# Interface mutations in a nanobody designed against ribonuclease 3

The target is bacterial ribonuclease 3, an enzyme that cleaves double-stranded RNA. The site addressed by the nanobody combines a helical surface with a loop near the end of the target chain.

Target sequence: MGLDESEILLDQLLQEFGIKPLNIHIYRQAMTHSSFLNEQGLPSWEGNERLEFLGDAVIGLVVTEALYQHYPEKREGELSKIKSVLVSRATLAGCSREIGLSRPLKLGIGETKSGGKGRQSILAAIFESFVGALYLDLGFETARDYILRHLEPSMQRLGESDTAQDDKSRLQEMIQRRTGQIPRYRVIRSEGPDHEKWFEVEVSLRGVTLARGEGSSKKKRRTEFGPQCTSVPRPAG

Starting nanobody: QLQLVESGGGLVQAGGSMRLSCAASRNILFLTLGWHRQAPGKQRELVAKIFGQDTDYADSVKGRFTISRDNTKNTVYLQMNSLKVEDTAVYYCAAYSYSTNKAYWGQGTQVTVSS

All structures and changes in binding described here come from computation, not experiment.

In the starting model, Leu29 and Phe30 of the nanobody's CDR1 and Phe51 of its CDR2 gather around target His70. CDR3 forms hydrogen bonds to target Glu152 and reaches the target loop at Thr223 and Phe225. Each mutant is compared with the reference, the best design up to that point.

## D54H

D54H leaves computed binding essentially unchanged and is not retained. Binder Asp54 only grazes target Gln69, whereas histidine makes a backbone hydrogen bond to it. In the shifted pose, binder Asn27 also gains a backbone bond to target Gln156, without net benefit.

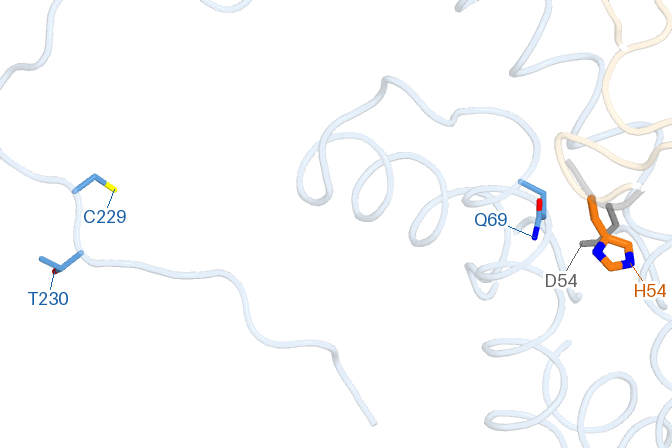
D54H near target Gln69, Cys229 and Thr230, with the old side chain in gray, the new one in orange and target residues in blue. Here and below, any dashes link polar atoms that lie close in one sampled model; the text goes by what most predictions agree on, which may be fewer bonds.

## K49N

The K49N mutant is a poorer predicted binder, so lysine stays. Binder Lys49, in CDR2, has no persistent contact with the target, yet the asparagine mutant cannot be placed reliably. Direct contacts do not explain the loss.

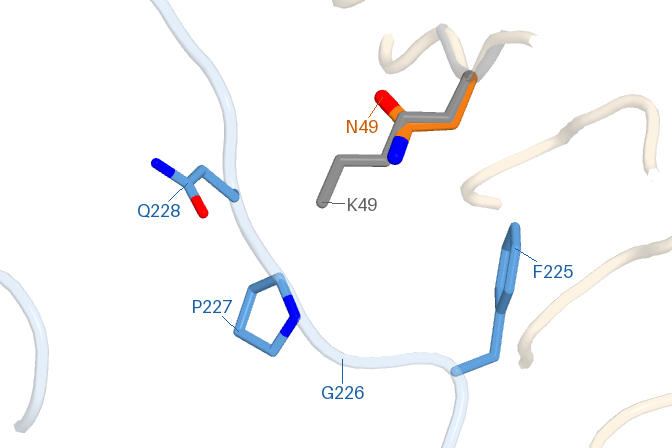
K49N superimposed on the reference pose, near target Phe225, Gly226, Pro227 and Gln228.

## N101R and A103V

With N101R and A103V together in CDR3, the modelled interface improves, and both enter the reference. Binder Asn101 only brushes target Thr223, while arginine lies against target Arg149 despite their like charges. Binder Ala103 touches target Thr223 and bonds to it through the backbone; valine instead meets target Phe225, an aromatic partner suited to its nonpolar branches.

As the pose shifts, binder Lys49 also reaches target Phe225 and bonds to the backbone of target Glu224. Binder Asn27 gains a backbone bond to target Gln156, and binder Ser99 loses one to target Glu152. Fuller coverage of target Phe225 may underlie the gain, but neither mutation can be credited alone.

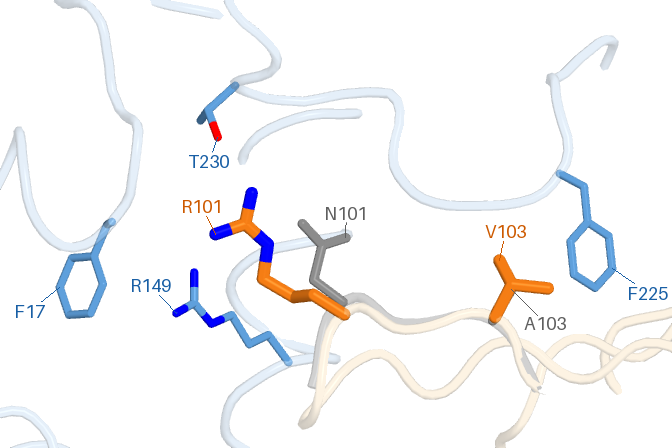
N101R and A103V, with the previous binder superimposed on the new pose, near target Phe17, Arg149, Phe225 and Thr230.

## L31Y and R101Y

Combining L31Y with R101Y is predicted to weaken binding greatly, and the pair is discarded. In the reference, binder Leu31 rests against target Glu152 and binder Arg101 against target Arg149. The mutant has no dependable binding geometry. The rings may be difficult to accommodate, although their separate effects are unknown.

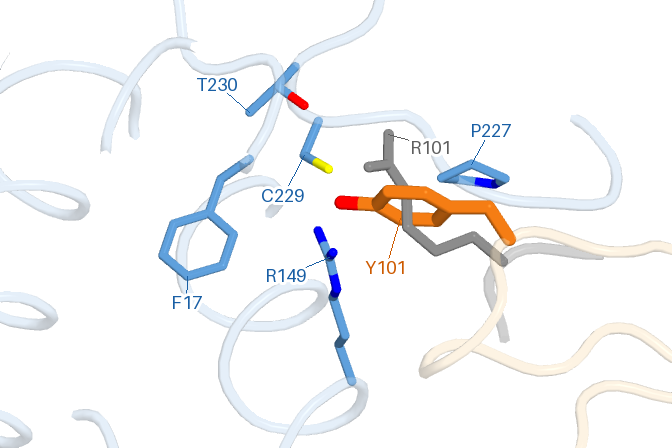
R101Y superimposed on the reference pose, near target Phe17, Arg149 and Pro227.

## I28V

Computed binding goes up with I28V, which is carried forward. Both isoleucine and valine at this CDR1 position make only marginal contact with target Gln156. The pose shifts, and a salt bridge between binder Asp54 and target Lys218 disappears, so the contacts offer no clear reason for the improvement.

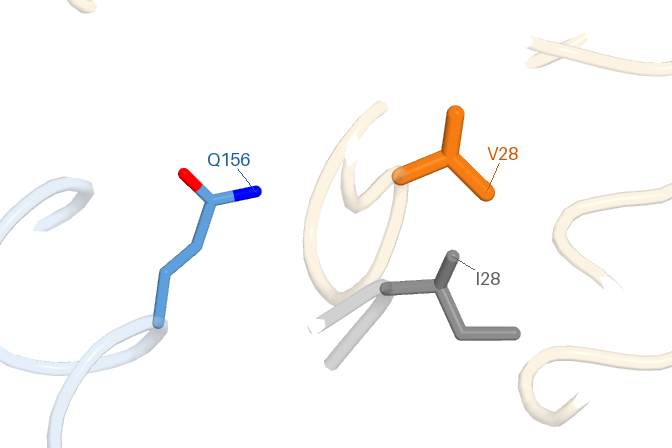
I28V beside target Gln156.

## R26H

R26H is expected to make little difference, and the reference stands. Neither side chain at this CDR1 position engages the target consistently. The shifted model loses a bond from binder Lys49 to the backbone of target Thr223 and the contact of binder Tyr98 with target Asp145, at no evident cost.

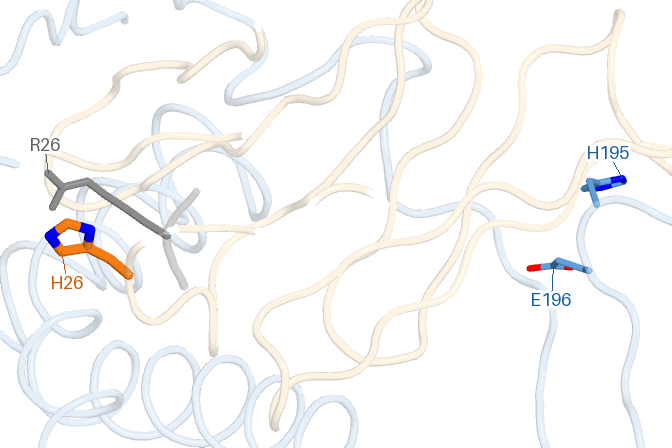
R26H with target His195 and Glu196.

## S99N

S99N gives a better predicted binder, which becomes the reference. Binder Ser99, in CDR3, bonds to target Glu152 through both side chain and backbone. Asparagine remains against target Glu152 and Pro153 but bonds instead to the backbone of target Arg149. Its longer amide may reach a more favorable partner, outweighing the lost contacts of binder Tyr98 with target Asp145 and binder Val103 with target Phe225.

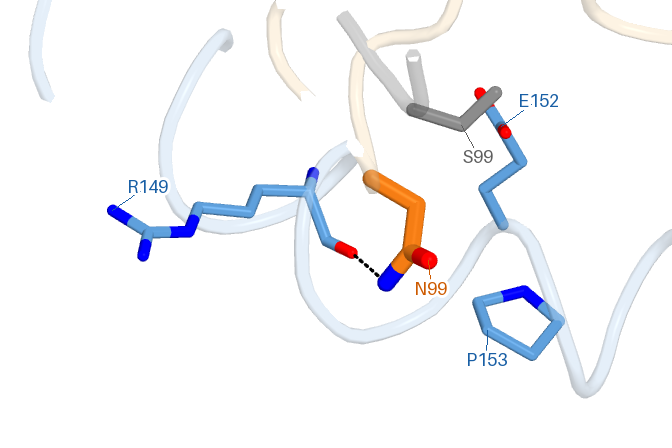
S99N among target Arg149, Glu152 and Pro153.

## L31I and G52Q

When L31I and G52Q are introduced together, the modelled interface deteriorates sharply, and neither is kept. Binder Leu31 normally contacts target Glu152, and binder Gly52 makes a backbone hydrogen bond to target His70. No reliable complex emerges for the mutant. Branching near the backbone in CDR1, or the loss of glycine's small size and flexibility in CDR2, could be responsible.

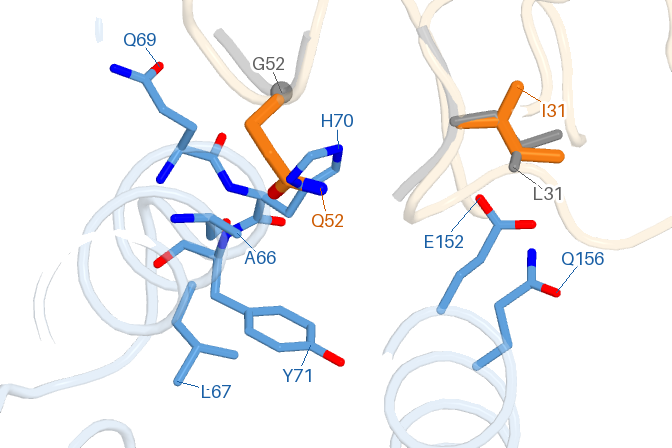
L31I and G52Q superimposed on the reference pose, with target residues including Gln69, His70, Glu152 and Gln156.

## G34N

G34N is expected to hurt binding, so glycine remains. Binder Gly34, in CDR1, lightly touches target Phe225, whereas asparagine finds no lasting partner. The pose moves, possibly to accommodate the added side chain. New hydrogen bonds from binder Asn27 to target Gln156 and binder Asn99 to target Glu152 do not compensate.

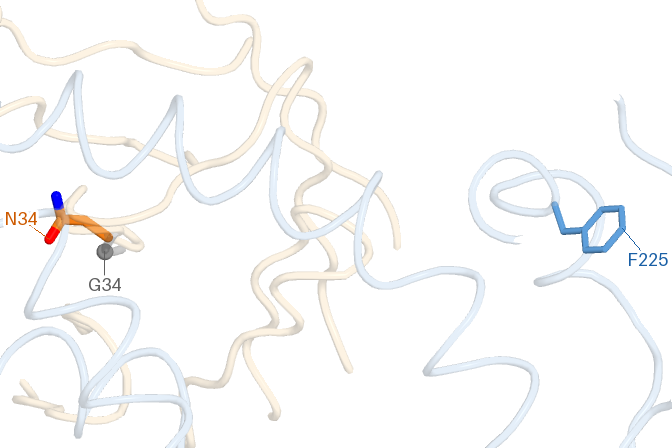
G34N beside target Phe225.

## F51W

F51W is predicted to strengthen binding and joins the reference. Binder Phe51 lies against target Ala66, His70 and Leu148. Tryptophan preserves these contacts and extends to target Glu65 and Gln69, suggesting that its larger ring covers the helical surface more fully. In the adjusted pose, binder Val103 regains target Phe225, while hydrogen bonds from binder Asn27 to target Glu160 and binder Phe30 to target His70 are lost.

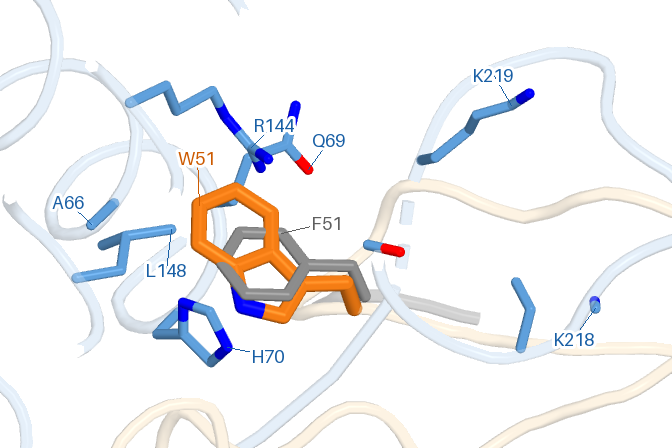
F51W with target residues including Ala66, Gln69, His70 and Leu148.

## R101W

Computed binding goes down steeply with R101W, and arginine is retained. Tryptophan still contacts target Arg149 and removes the pairing of like charges, and binder Tyr98 now touches that arginine too. However, the pose shifts, and binder Thr32, His36 and Lys49 all lose contact with target Phe225. Disruption of this cluster plausibly outweighs any electrostatic relief.

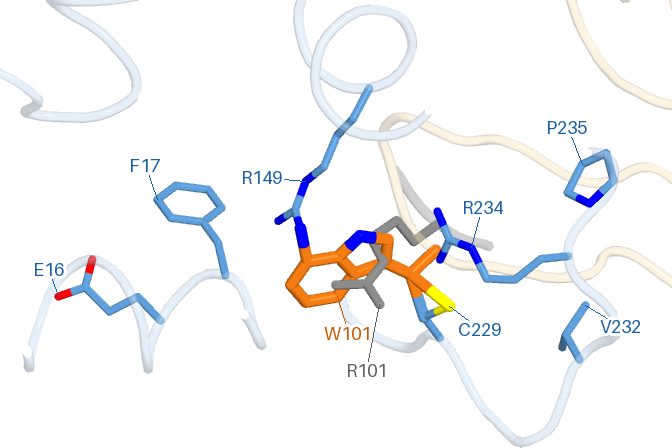
R101W with target residues including Glu16, Phe17, Arg149 and Cys229.

## V28D

The V28D mutant is a far poorer predicted binder and is set aside. Binder Val28 has only a glancing contact with target Gln156, and aspartate leaves the complex without a trustworthy pose. Since isoleucine and valine are both accommodated, this position may need a nonpolar side chain to support CDR1 itself.

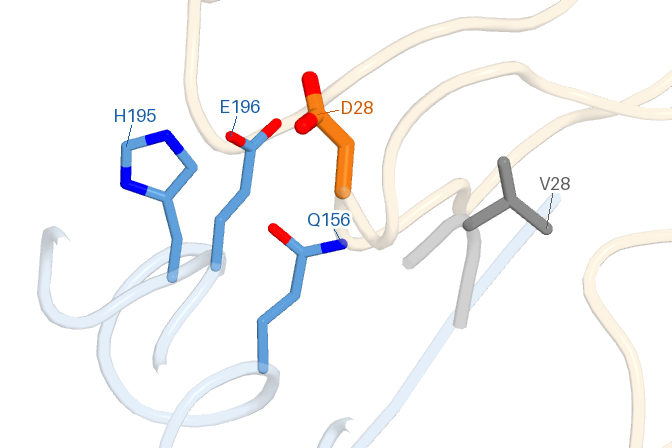
V28D superimposed on the reference pose, near target Gln156, His195 and Glu196.

## N27L

The modelled interface deteriorates with N27L, which is not adopted. Binder Asn27, in CDR1, makes a backbone hydrogen bond to target Gln156; leucine instead leans on target Gly159 and Glu160. Trading that bond for nonpolar contact beside an acidic residue may be unfavorable, even though the altered pose lets binder Trp51 bond to target His70.

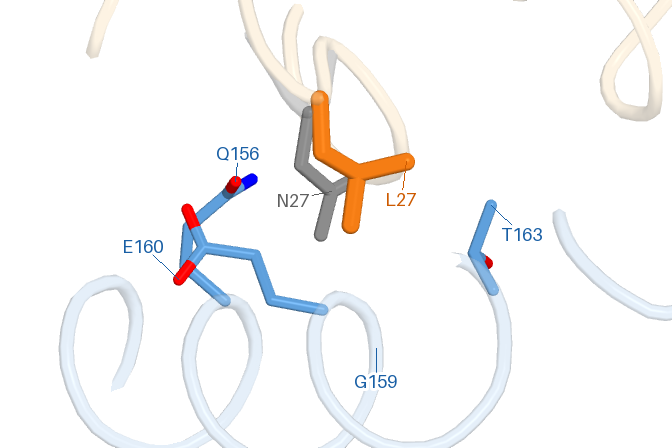
N27L, with the previous binder superimposed on the new pose, near target Gln156, Gly159, Glu160 and Thr163.

## F30S and N99L

Together, F30S and N99L are expected to hurt binding severely, and the reference is unchanged. Binder Phe30 sits among target Ala66, Leu67, His70, Tyr71 and Met155, while binder Asn99 bonds to the backbone of target Arg149. The mutant cannot be positioned with confidence. Serine is probably too small and polar for the largely hydrophobic patch, and leucine has no hydrogen-bonding side chain, but the effects cannot be separated.

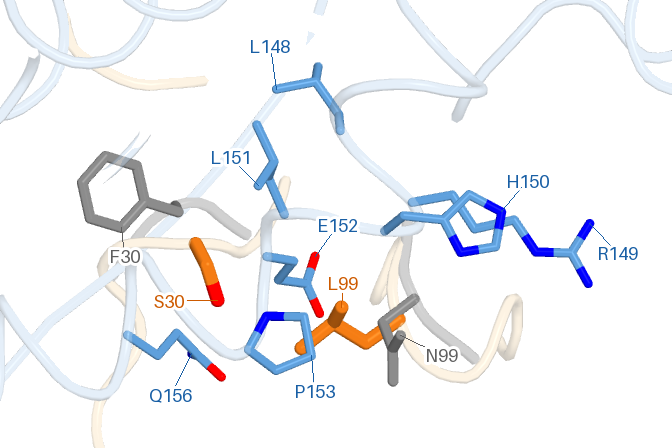
F30S and N99L superimposed on the reference pose, with target residues including Arg149, Glu152, Pro153 and Gln156.

## D54Q

Predicted binding holds about level with D54Q, so aspartate stays. Glutamine keeps this CDR2 position's backbone bond to target Gln69, adds contact with that residue and bonds to target Glu65. Meanwhile, the pose shifts and binder Tyr96 loses target Pro227, which may offset the local gains.

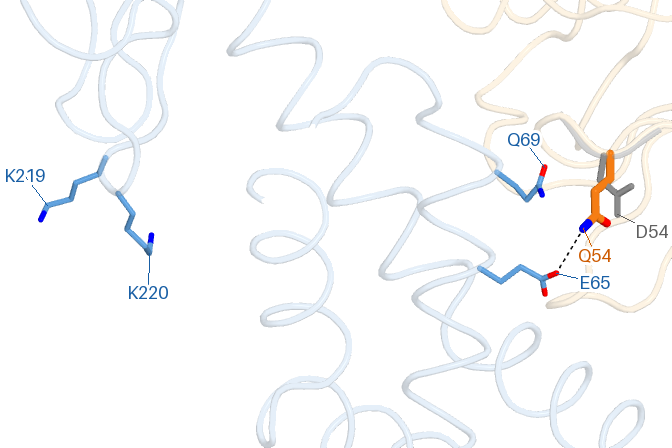
D54Q near target Glu65, Gln69, Lys219 and Lys220.

## R101P

R101P is predicted to weaken binding drastically and is rejected. Proline loses the contact of binder Arg101 with target Arg149 and may constrain the CDR3 backbone. Binder Tyr98 picks up target Arg149, and binder Leu29 switches its backbone bond from target Gln156 to His70. As with tryptophan, binder Thr32 and His36 part from target Phe225, suggesting that position 101 influences how the whole nanobody sits.

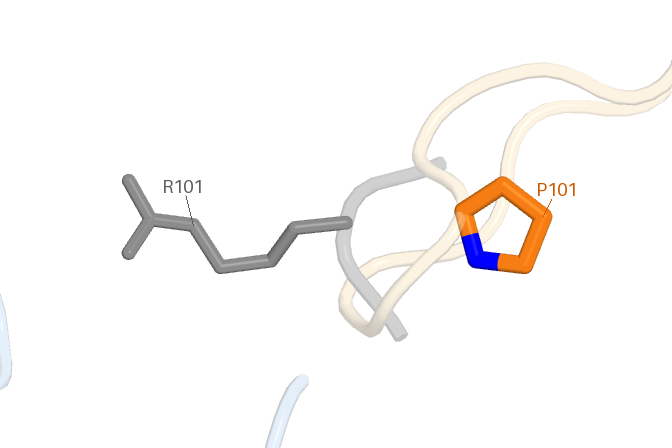
R101P, with the previous binder superimposed on the new pose and no target residue close enough to be drawn.

## L31H

With L31H, computed binding goes down, and leucine is kept. Binder Leu31 rests against target Glu152, whereas histidine forms a hydrogen bond to it. Binder Asn99 also gains a backbone bond to that glutamate, and binder Lys49 meets target Arg222. However, binder Phe30 loses target Ala66 and Leu67, and binder Leu29 moves its backbone bond from target Gln156 to His70. The added polar contacts appear not to repay the disturbed CDR1 packing.

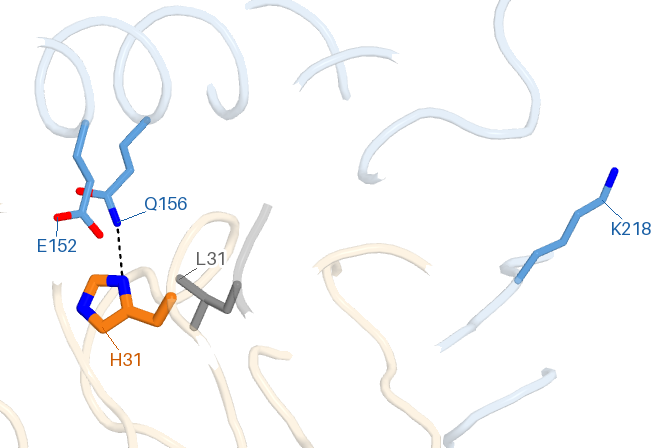
L31H near target Glu152, Gln156 and Lys218.

## The combined design: I28V, F51W, S99N, N101R and A103V

The best design overall is the reference established by F51W. It is a far better predicted binder than the starting nanobody, and its interface is modelled with confidence.

Final nanobody: QLQLVESGGGLVQAGGSMRLSCAASRNVLFLTLGWHRQAPGKQRELVAKIWGQDTDYADSVKGRFTISRDNTKNTVYLQMNSLKVEDTAVYYCAAYSYNTRKVYWGQGTQVTVSS

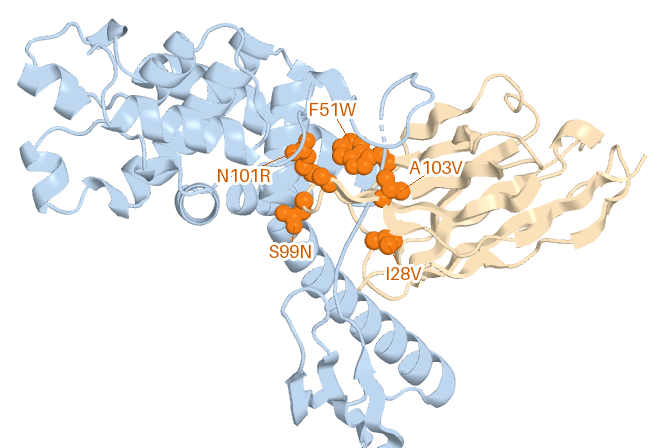
The whole final complex, with the target in pale blue, the binder in pale orange and side chains that differ from the start as orange spheres.

On the helical surface around target His70, the predictions favor large hydrophobic side chains: binder Leu29 and Phe30, with tryptophan preferred to phenylalanine at position 51. Near target Arg149 and Glu152, they favor small polar groups at binder Ser97 and Asn99, alongside nonpolar Leu31. Target Phe225 provides a further anchor, surrounded by binder Thr32, His36, Lys49, Ala94, Tyr96 and Val103. Binder Arg101 is preferred to tryptophan or proline despite the nearby positive charge, possibly because it preserves this arrangement.

The models also favor keeping binder Asn27, a compact nonpolar residue at position 28 and glycine at position 34, whereas the substitutions tried at binder positions 26 and 54 matter little. They argue against aspartate at binder position 28, histidine at 31 and asparagine at 49. Replacing binder Phe30 or Gly52 looks risky too, although that evidence comes only from paired mutations. Above all, the predictions disfavor gaining a hydrogen bond or relieving a charge at the expense of packing around target Ala66, Leu67 and Phe225.